# Design review: a minibinder against a HyaD/HybD family endopeptidase

The target was a bacterial hydrogenase maturation endopeptidase of the HyaD/HybD family: MKPVDRQRKVLVLGVGNILLRDEGVGVRVIEALSEGYEFSDGVELLDGGTLGLRLLDPICEAQYVIVVDAVQNGRPPGTVYRLNVEELNRRVAFKNSIHQLDLLETLAYAEILGKRPAVVVVGVEPGDISSWGTELTGAVASKVPELIRCVLDEIEKAGGRWKRRE

The starting design was an 85-residue minibinder: PTEAEQNAMDEPLEDRLKVQLKAKFAQFLRLEARLSASRPGSRRARAIEAQIAALIAKAKPVAEVLLEILVRRRGFREREARRRQ

Co-folded model of the target and the binder:
């Protein structure tokens, strides 16, 4: 079987800790996408949780990465962001958690290896990322449908397709 | 060595390579901060840029081996999962 060097690999990566309220929103969006939708070949959903540098493998394999995460940027809770990597580098708030630093580190190594994908971050301003709990705050929970629409749009821009399950 | 033996050898090496890379990334962030505080094009800025380039050159072979290990270990896990079915 020949390598498929023209295959467009789209990785949808949710990050964050689901045990700390809104910090788990990225993983919760991955769960909702997996439950509610089917995707064309080449689109992979990944619960990245707190994988750290193990993300280097799937990131280097991808041509396009859609990251879903809570992003503290000084705006009201529930504010939705769509950011590229250059905008991320300018925003100190994205670098304030271990999983966000691990992601930036992993992307730096992918770049050194000549394997850095295009990256977009679909983010939401959290209401609570420090309390113990699996439930999202109301401000963030109400935005999950918008986050899903943003991710589906980015999948389409990257050449992927989707359909709603039954 | 068997696949299980290779995976057992790979595990501690993965951990050591991650430690090396994390130390280099911390140094990179410090150098980038110093570069950002320097006048563009100055002698100080050029010296810091050279240090960053040297750091990247040292990090690259470590990252290459780590990626090889991660790919090999993923393959092992996938084949093990199939054997249990």
């Amino acid at each position: 079987m020949k390598p498929v060097d023209r295959q467009r690999k789209v990785l949808v990566l949710g990050v964050g800790n689901i045990l700390l309220r809104d910090e788990g929103v990225g993983v919760r969006v991955i769960e909702a996408l997996s439950e509610g939708y089917e995707f064309s070949d080449g689109v992979e959903l990944l619960d990245g949780g707190t994988l750290g540098l193990r993300l280097l493998d799937p990131i280097c394999e991808a041509q396009y990465v859609i990251v879903v995460d809570a992003v503290q940027n000084g705006r009201p809770p529930g504010t939705v962001y769509r950011l590229n990597v250059e905008e991320l580098n300018r925003r100190v708030a994205f670098k304030n958690s271990i999983h966000q630093l691990d992601l930036l580190e992993t992307l730096a190594y992918a770049e050194i290896l000549g394997k850095r994908p295009a990256v977009v971050v679909v983010g939401v301003e959290p209401g609570d990322i420090s309390s113990w709990g699996t439930e999202l705050t109301g401000a963030v929970a109400s935005k999950v449908p918008e986050l899903i629409r943003c991710v589906l749009d980015e999948i389409e821009k990257a050449g992927g397709r989707w359909k709603r399950r039954e | 060595p068997t696949e299980a033996e290779q995976n057992a050898m790979d595990e501690p090496l993965e951990d050591r390579l991650k430690v090396q890379l994390k130390a280099k990334f911390a140094q990179f962030l410090r150098l980038e901060a110093r570069l950002s505080a320097s006048r563009p094009g100055s002698r100080r800025a050029r010296a810091i840029e050279a240090q960053i380039a040297a750091l990247i050159a040292k990090a690259k072979p470590v990252a290459e081996v780590l990626l090889e290990i991660l790919v090999r270990r993923r393959g092992f896990r996938e084949r093990e999962a199939r054997r249990r079915q």

The site lay mainly on two helical stretches of the target, L53 to E61 and L101 to L113. It offered hydrophobic surface at L53, L56, Y109, I112 and L113, a positive charge at R54, and acidic groups at D57, E61, D102 and E105.

From binder helix 1, L21 and F25 rested against target Y109 and E105 respectively, while E14 paired with R54 and K22 with D102 and E105. From binder helix 2, A63 and L67 met target L113, and R74 paired with D57 and E61.

All structures and effects on binding described here were computed, not measured. Each variant was made from the best design up to that point, called the working design.

## 1. F25L/K60R

Put simply, F25L/K60R was predicted to make the binder stick less tightly. In helix 1, the new leucine kept the phenylalanine's contact with target E105 and added A108 and Y109. In helix 2, R60 hydrogen-bonded to the backbone of target I112, where lysine had simply leaned on that residue.

Binder F28 gained contacts too, but E14 lost its salt bridge to target R54, and L21 its backbone hydrogen bond to Y109. Those losses may have outweighed the gains. Neither edit was kept.

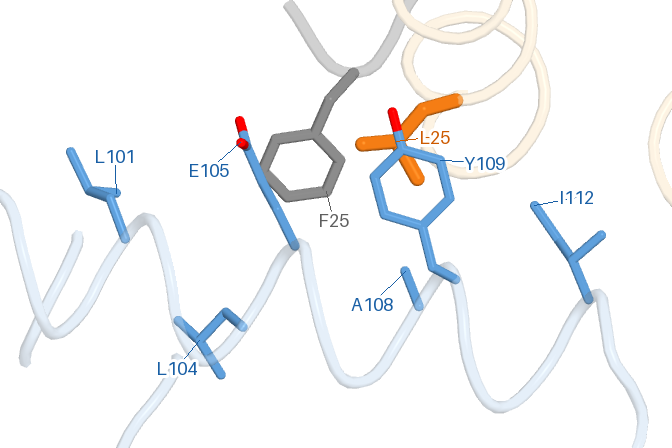
F25L is shown with the old side chain in gray, the new one in orange, and target residues including E105, A108 and Y109 in blue. These views use one predicted model apiece and draw its polar contacts as dashes; the discussion ignores those that don't recur across predictions.

## 2. K18Y/R39P

The model suggested that K18Y/R39P left affinity higher than before. In helix 1, K18 had touched target L53 while holding its positive charge near R54. Tyrosine lay against both, and binder D15 gained a salt bridge to R54. Binder L21 also reached target L53, and the F25 backbone hydrogen-bonded to Y109.

Replacing a repulsive charge with an aromatic ring was the likeliest explanation. Loop position 39 had no lasting target contact either way, although proline could have helped by stiffening the loop. Both edits entered the working design.

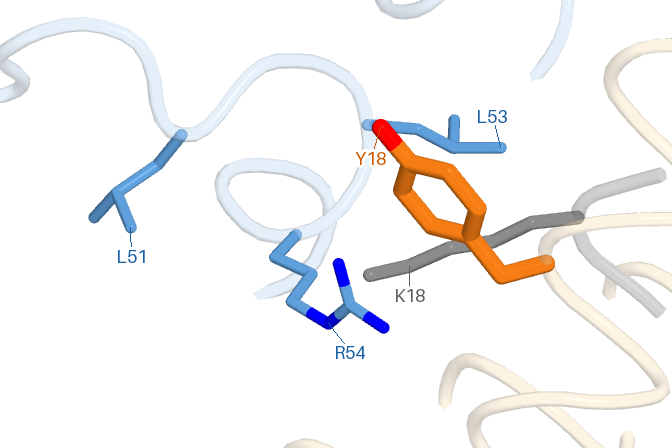
K18Y is shown beside target L51, L53 and R54.

## 3. L21M/R74S

When L21M/R74S was evaluated, the binder was predicted to bind far more weakly than the working design. Methionine preserved the leucine's contacts with target L53 and Y109, though binder F25 lost its hydrogen bond to Y109. In helix 2, serine gave up the arginine's salt bridges to target D57 and E61 and only grazed D57. Removing a positive charge near these acids, changing the shape at position 21, or both could have been responsible. The pair was dropped.

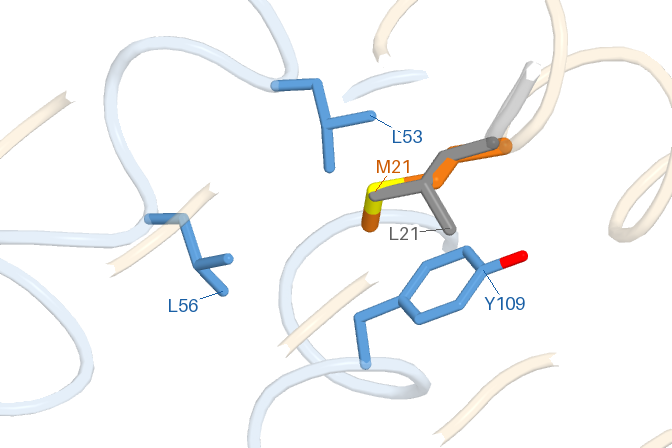
L21M is shown with target L53, L56 and Y109.

## 4. F25L

In the prediction, F25L alone made the binder stick far less tightly. In the working design, F25 lay against target E105, A108 and Y109, with its backbone hydrogen-bonded to Y109. Leucine lost both A108 and that bond, suggesting that a smaller aliphatic group could not stand in for a broad, flat ring on this helix. F25 was retained.

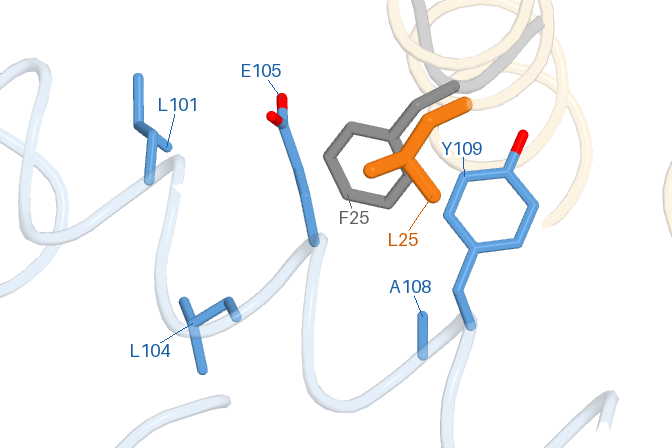
F25L is shown facing target L101, L104, E105, A108 and Y109.

## 5. L21H

Modelling indicated that L21H left affinity much lower than before. Leucine had spanned target L53 and Y109, linking the two halves of the site. Histidine still touched Y109 but lost L53 and the backbone hydrogen bond to Y109. A polar ring was probably a poor match for this hydrophobic spot, and the edit was set aside.

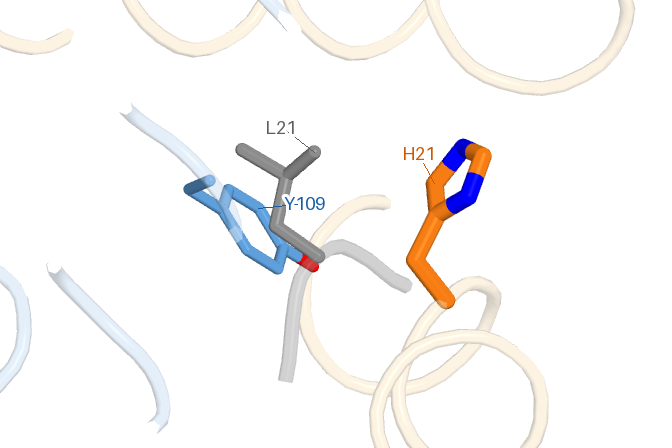
L21H is shown near target Y109, with the old binder superimposed on the new pose.

## 6. A63N

With A63N, the binder was expected to bind far more weakly than the working design. The helix 2 alanine had sat against target L113, whereas the variant could not be placed reliably on the target. There were thus no new contacts to interpret, though a larger, polar amide may have been hard to fit where a methyl group had been. Alanine stayed.

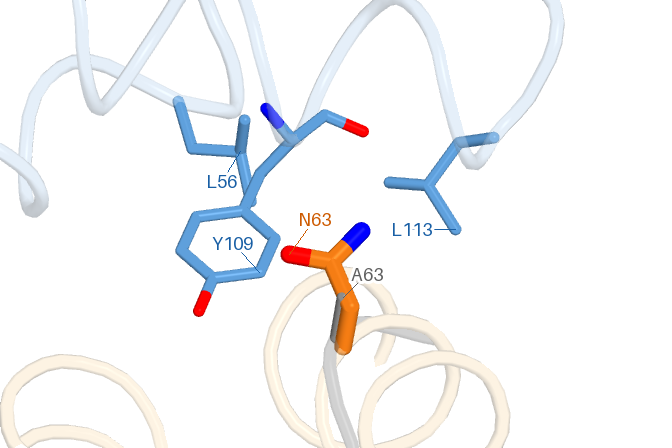
A63N is shown with target L56, Y109 and L113, with the variant superimposed on the earlier design's pose.

## 7. L66F

In short, L66F tightened predicted binding. The helix 2 leucine had reached only target L53, while phenylalanine covered both L53 and L56. Binder L70 also gained contact with L56. The larger ring appeared to fill out this hydrophobic patch, and here the gain could be assigned to a single edit. L66F joined K18Y/R39P in the working design.

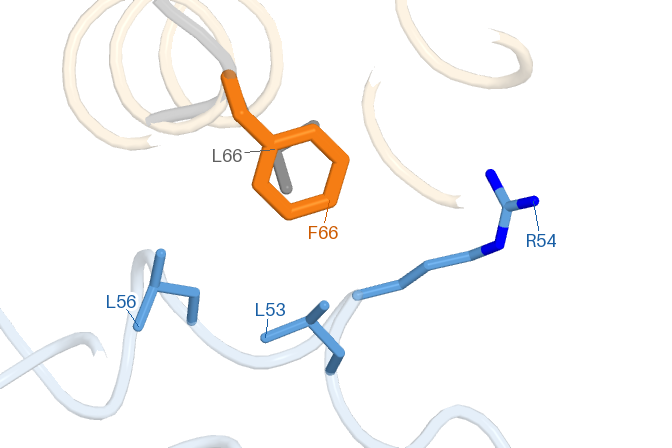
L66F is shown against target L53, R54 and L56.

## 8. E14Q/V71N

The model suggested that E14Q/V71N left affinity about where it was. Glutamine in helix 1 reduced the salt bridge with target R54 to a glancing contact, and binder L70 also lost touch with R54. In helix 2, valine had only brushed target D57 and E61, and asparagine brushed D57. The E14 bridge seemed dispensable, perhaps because binder D15 still paired with R54. The working design was unchanged.

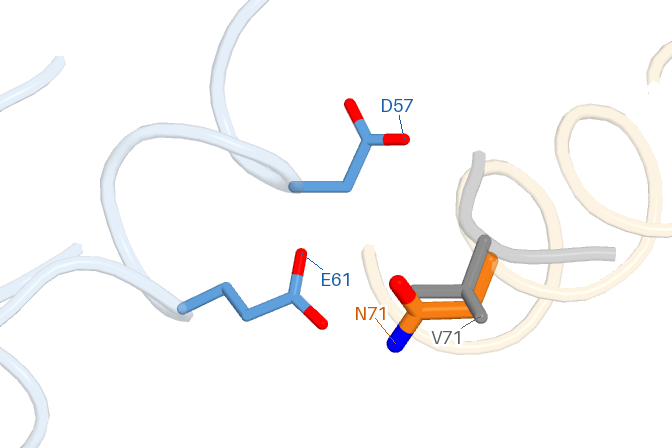
V71N is shown near target D57 and E61.

## 9. L21E/V71H

On evaluation, L21E/V71H gave far weaker computed binding than the working design. Glutamate added a hydrogen bond to target Y109 but lost the leucine's contact with L53, and binder F25 came away from Y109. Histidine hydrogen-bonded to target D57, which valine had scarcely reached.

As with L21H, a polar group at a hydrophobic position was the probable cause, although V71H was not tested separately. Both edits were discarded.

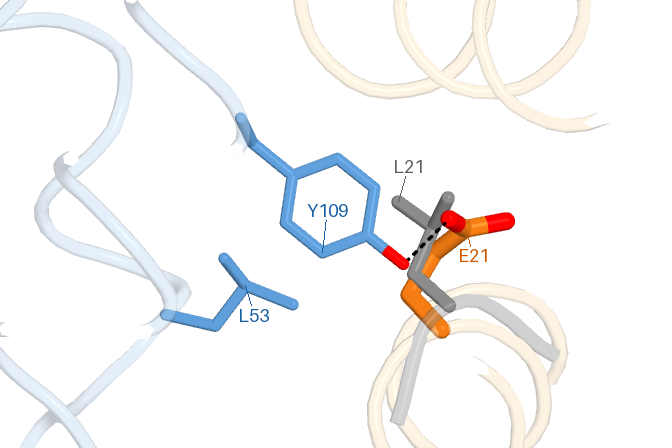
L21E is shown with target L53 and Y109.

## 10. E14W

Put simply, E14W loosened the binder's predicted hold on the target. Tryptophan lay against target R54 in place of the glutamate's salt bridge, and binder D15 and L70 both lost their contacts with R54. Unlike E14Q/V71N, this edit left neither position 14 nor 15 paired with the arginine, which may explain the difference. It was not kept.

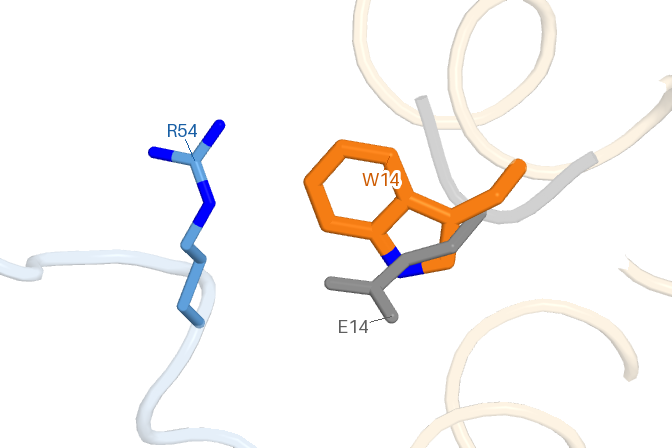
E14W is shown beside target R54.

## 11. D15E/R74K

According to the model, D15E/R74K left affinity essentially unchanged. The longer acid at position 15 maintained the salt bridge to target R54. In the current working design, R74 paired with target E44 and rested on P58, whereas lysine only skimmed D57 and E61. Both edits preserved charge, which may have mattered more than exact pairing. Neither was adopted.

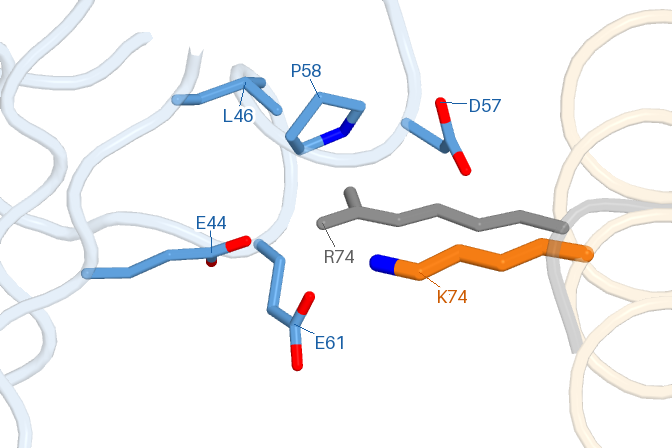
R74K is shown with target E44, L46, D57, P58 and E61.

## 12. I69V

The I69V variant was predicted to bind about as strongly as the working design. Neither isoleucine nor valine at this helix 2 position made a persistent target contact, so trimming a methyl group presumably cost little. Binder R74 picked up a contact with target D57 without evident benefit. I69 was retained.

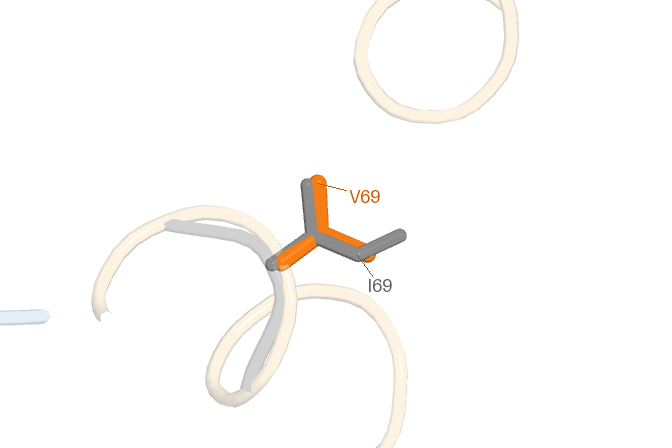
I69V is shown with no target residue near enough to be drawn.

## 13. E14D/F25V

E14D/F25V was computed to make the binder stick much less tightly. E14 had paired with target R54, and F25 had covered E105, A108 and Y109, but the variant's placement was too uncertain to say what replaced those contacts. Given F25L, loss of the ring was a stronger suspect than the shortened acid, though this pair could not separate them. Both were dropped.

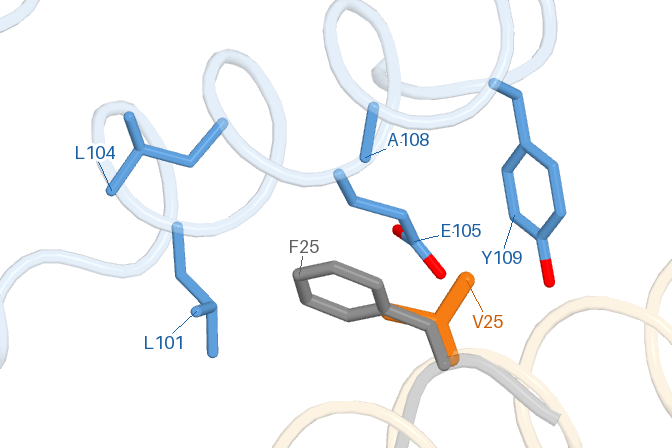
F25V is shown near target E105, A108 and Y109, with the variant overlaid on the earlier design's pose.

## 14. Y18F/F25Y

The model suggested that Y18F/F25Y left affinity roughly where it was. Without its hydroxyl, the ring at 18 still lay against target L53 and R54. With an added hydroxyl, the ring at 25 kept target E105, A108 and Y109, along with the backbone hydrogen bond. Both helix 1 positions appeared to depend on the ring itself. The working design stayed as it was.

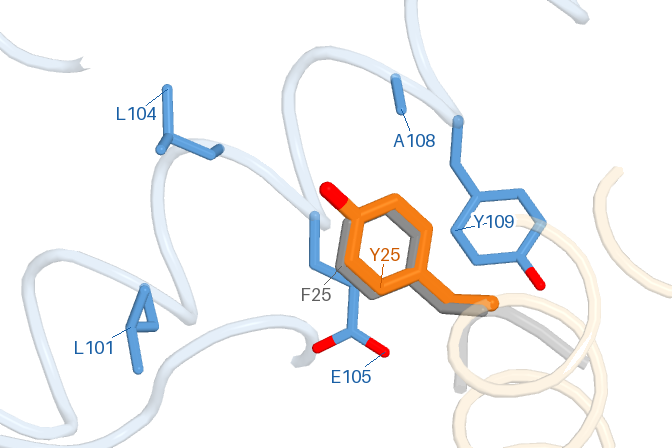
F25Y is shown facing target L101, L104, E105, A108 and Y109.

## 15. F25V

Evaluated alone, F25V gave far weaker predicted binding than the working design. Like leucine in variant 4, valine kept target E105 and Y109 but lost A108 and the backbone hydrogen bond. Its short, branched side chain probably covered too little surface, and valine is also less suited to helices. This edit was enough for a large loss without E14D, and it was rejected.

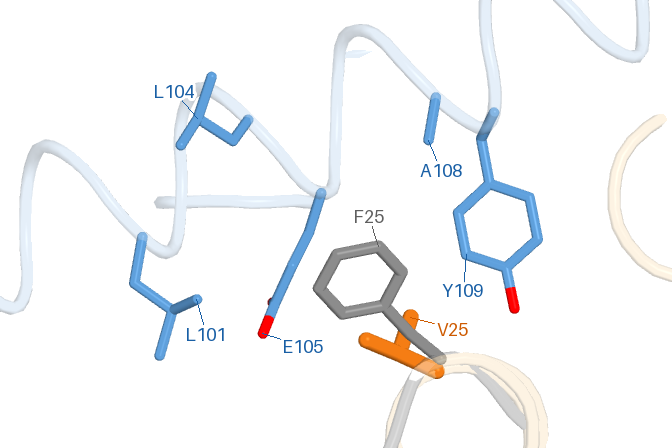
F25V is shown with target L101, L104, E105, A108 and Y109.

## 16. R74K

In brief, R74K was predicted to leave the binder sticking much as before. The arginine's salt bridge to target E44 and contact with P58 gave way to marginal contacts with E44, D57 and E61. As in variant 11, a specific bridge seemed unnecessary when a positive charge remained near these acids. R74 was kept.

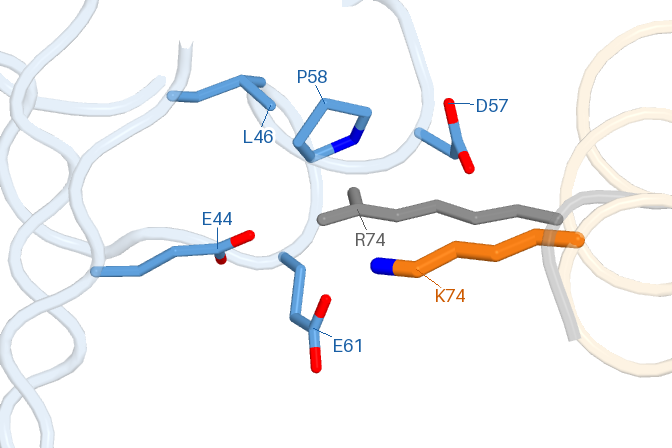
R74K is shown near target E44, L46, D57, P58 and E61.

## 17. Y18F/F66Y

Modelling indicated that Y18F/F66Y left affinity at about the same level. F18 again matched the tyrosine's contacts with target L53 and R54, and Y66 covered L53 and L56 as phenylalanine had. The hydroxyl appeared to matter little at either position, and neither edit was carried forward.

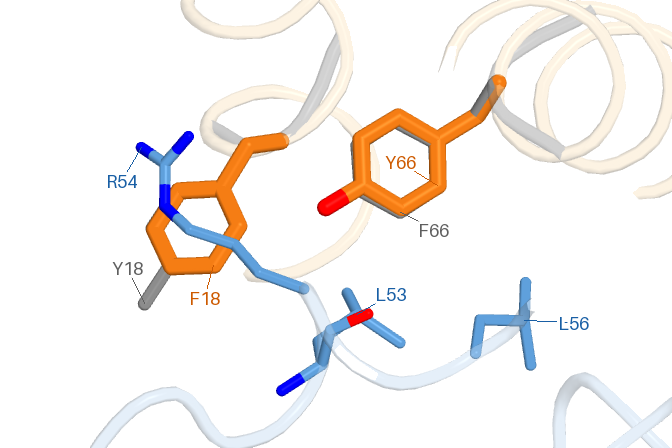
F66Y and Y18F are shown with target L53, R54 and L56.

## The final design and what the target wants

The best design overall was variant 7, carrying K18Y/R39P/L66F: PTEAEQNAMDEPLEDRLYVQLKAKFAQFLRLEARLSASPPGSRRARAIEAQIAALIAKAKPVAEVFLEILVRRRGFREREARRRQ

It was predicted to bind far better than the starting design, and its interface was modelled with confidence.

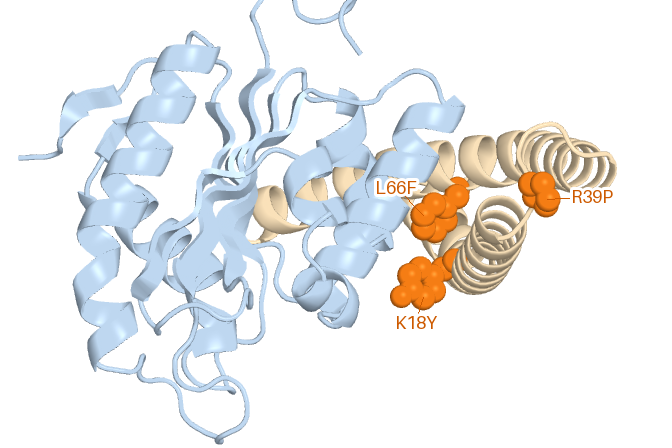
The whole final complex is shown with the target in pale blue, the binder in pale orange, and side chains that differ from the start as orange spheres.

The predictions favored a hydrophobic core with aromatic rings at binder position 18 against target L53 and R54, at 25 against E105, A108 and Y109, and at 66 against L53 and L56. Phenylalanine and tyrosine served about equally in the combinations tried. Leucine was preferred at binder position 21, between target L53 and Y109, and alanine at 63, against L113. Binder I56, K60, E64, L67 and L70 completed the packing, but none was varied alone.

Around that core, the favored designs matched the target's charges. Binder acids at 14 and 15 faced R54, where the bridge from 15 seemed sufficient. Arginine or lysine at 74 lay near target E44, D57 and E61, and the unedited K22 paired with D102 and E105.

The predictions argued against smaller aliphatic residues at 25, polar residues at 21, asparagine at 63 and tryptophan at 14. Less firmly, because the evidence came from paired edits, they favored keeping a positive charge at binder position 74 and avoiding one at 18, next to target R54.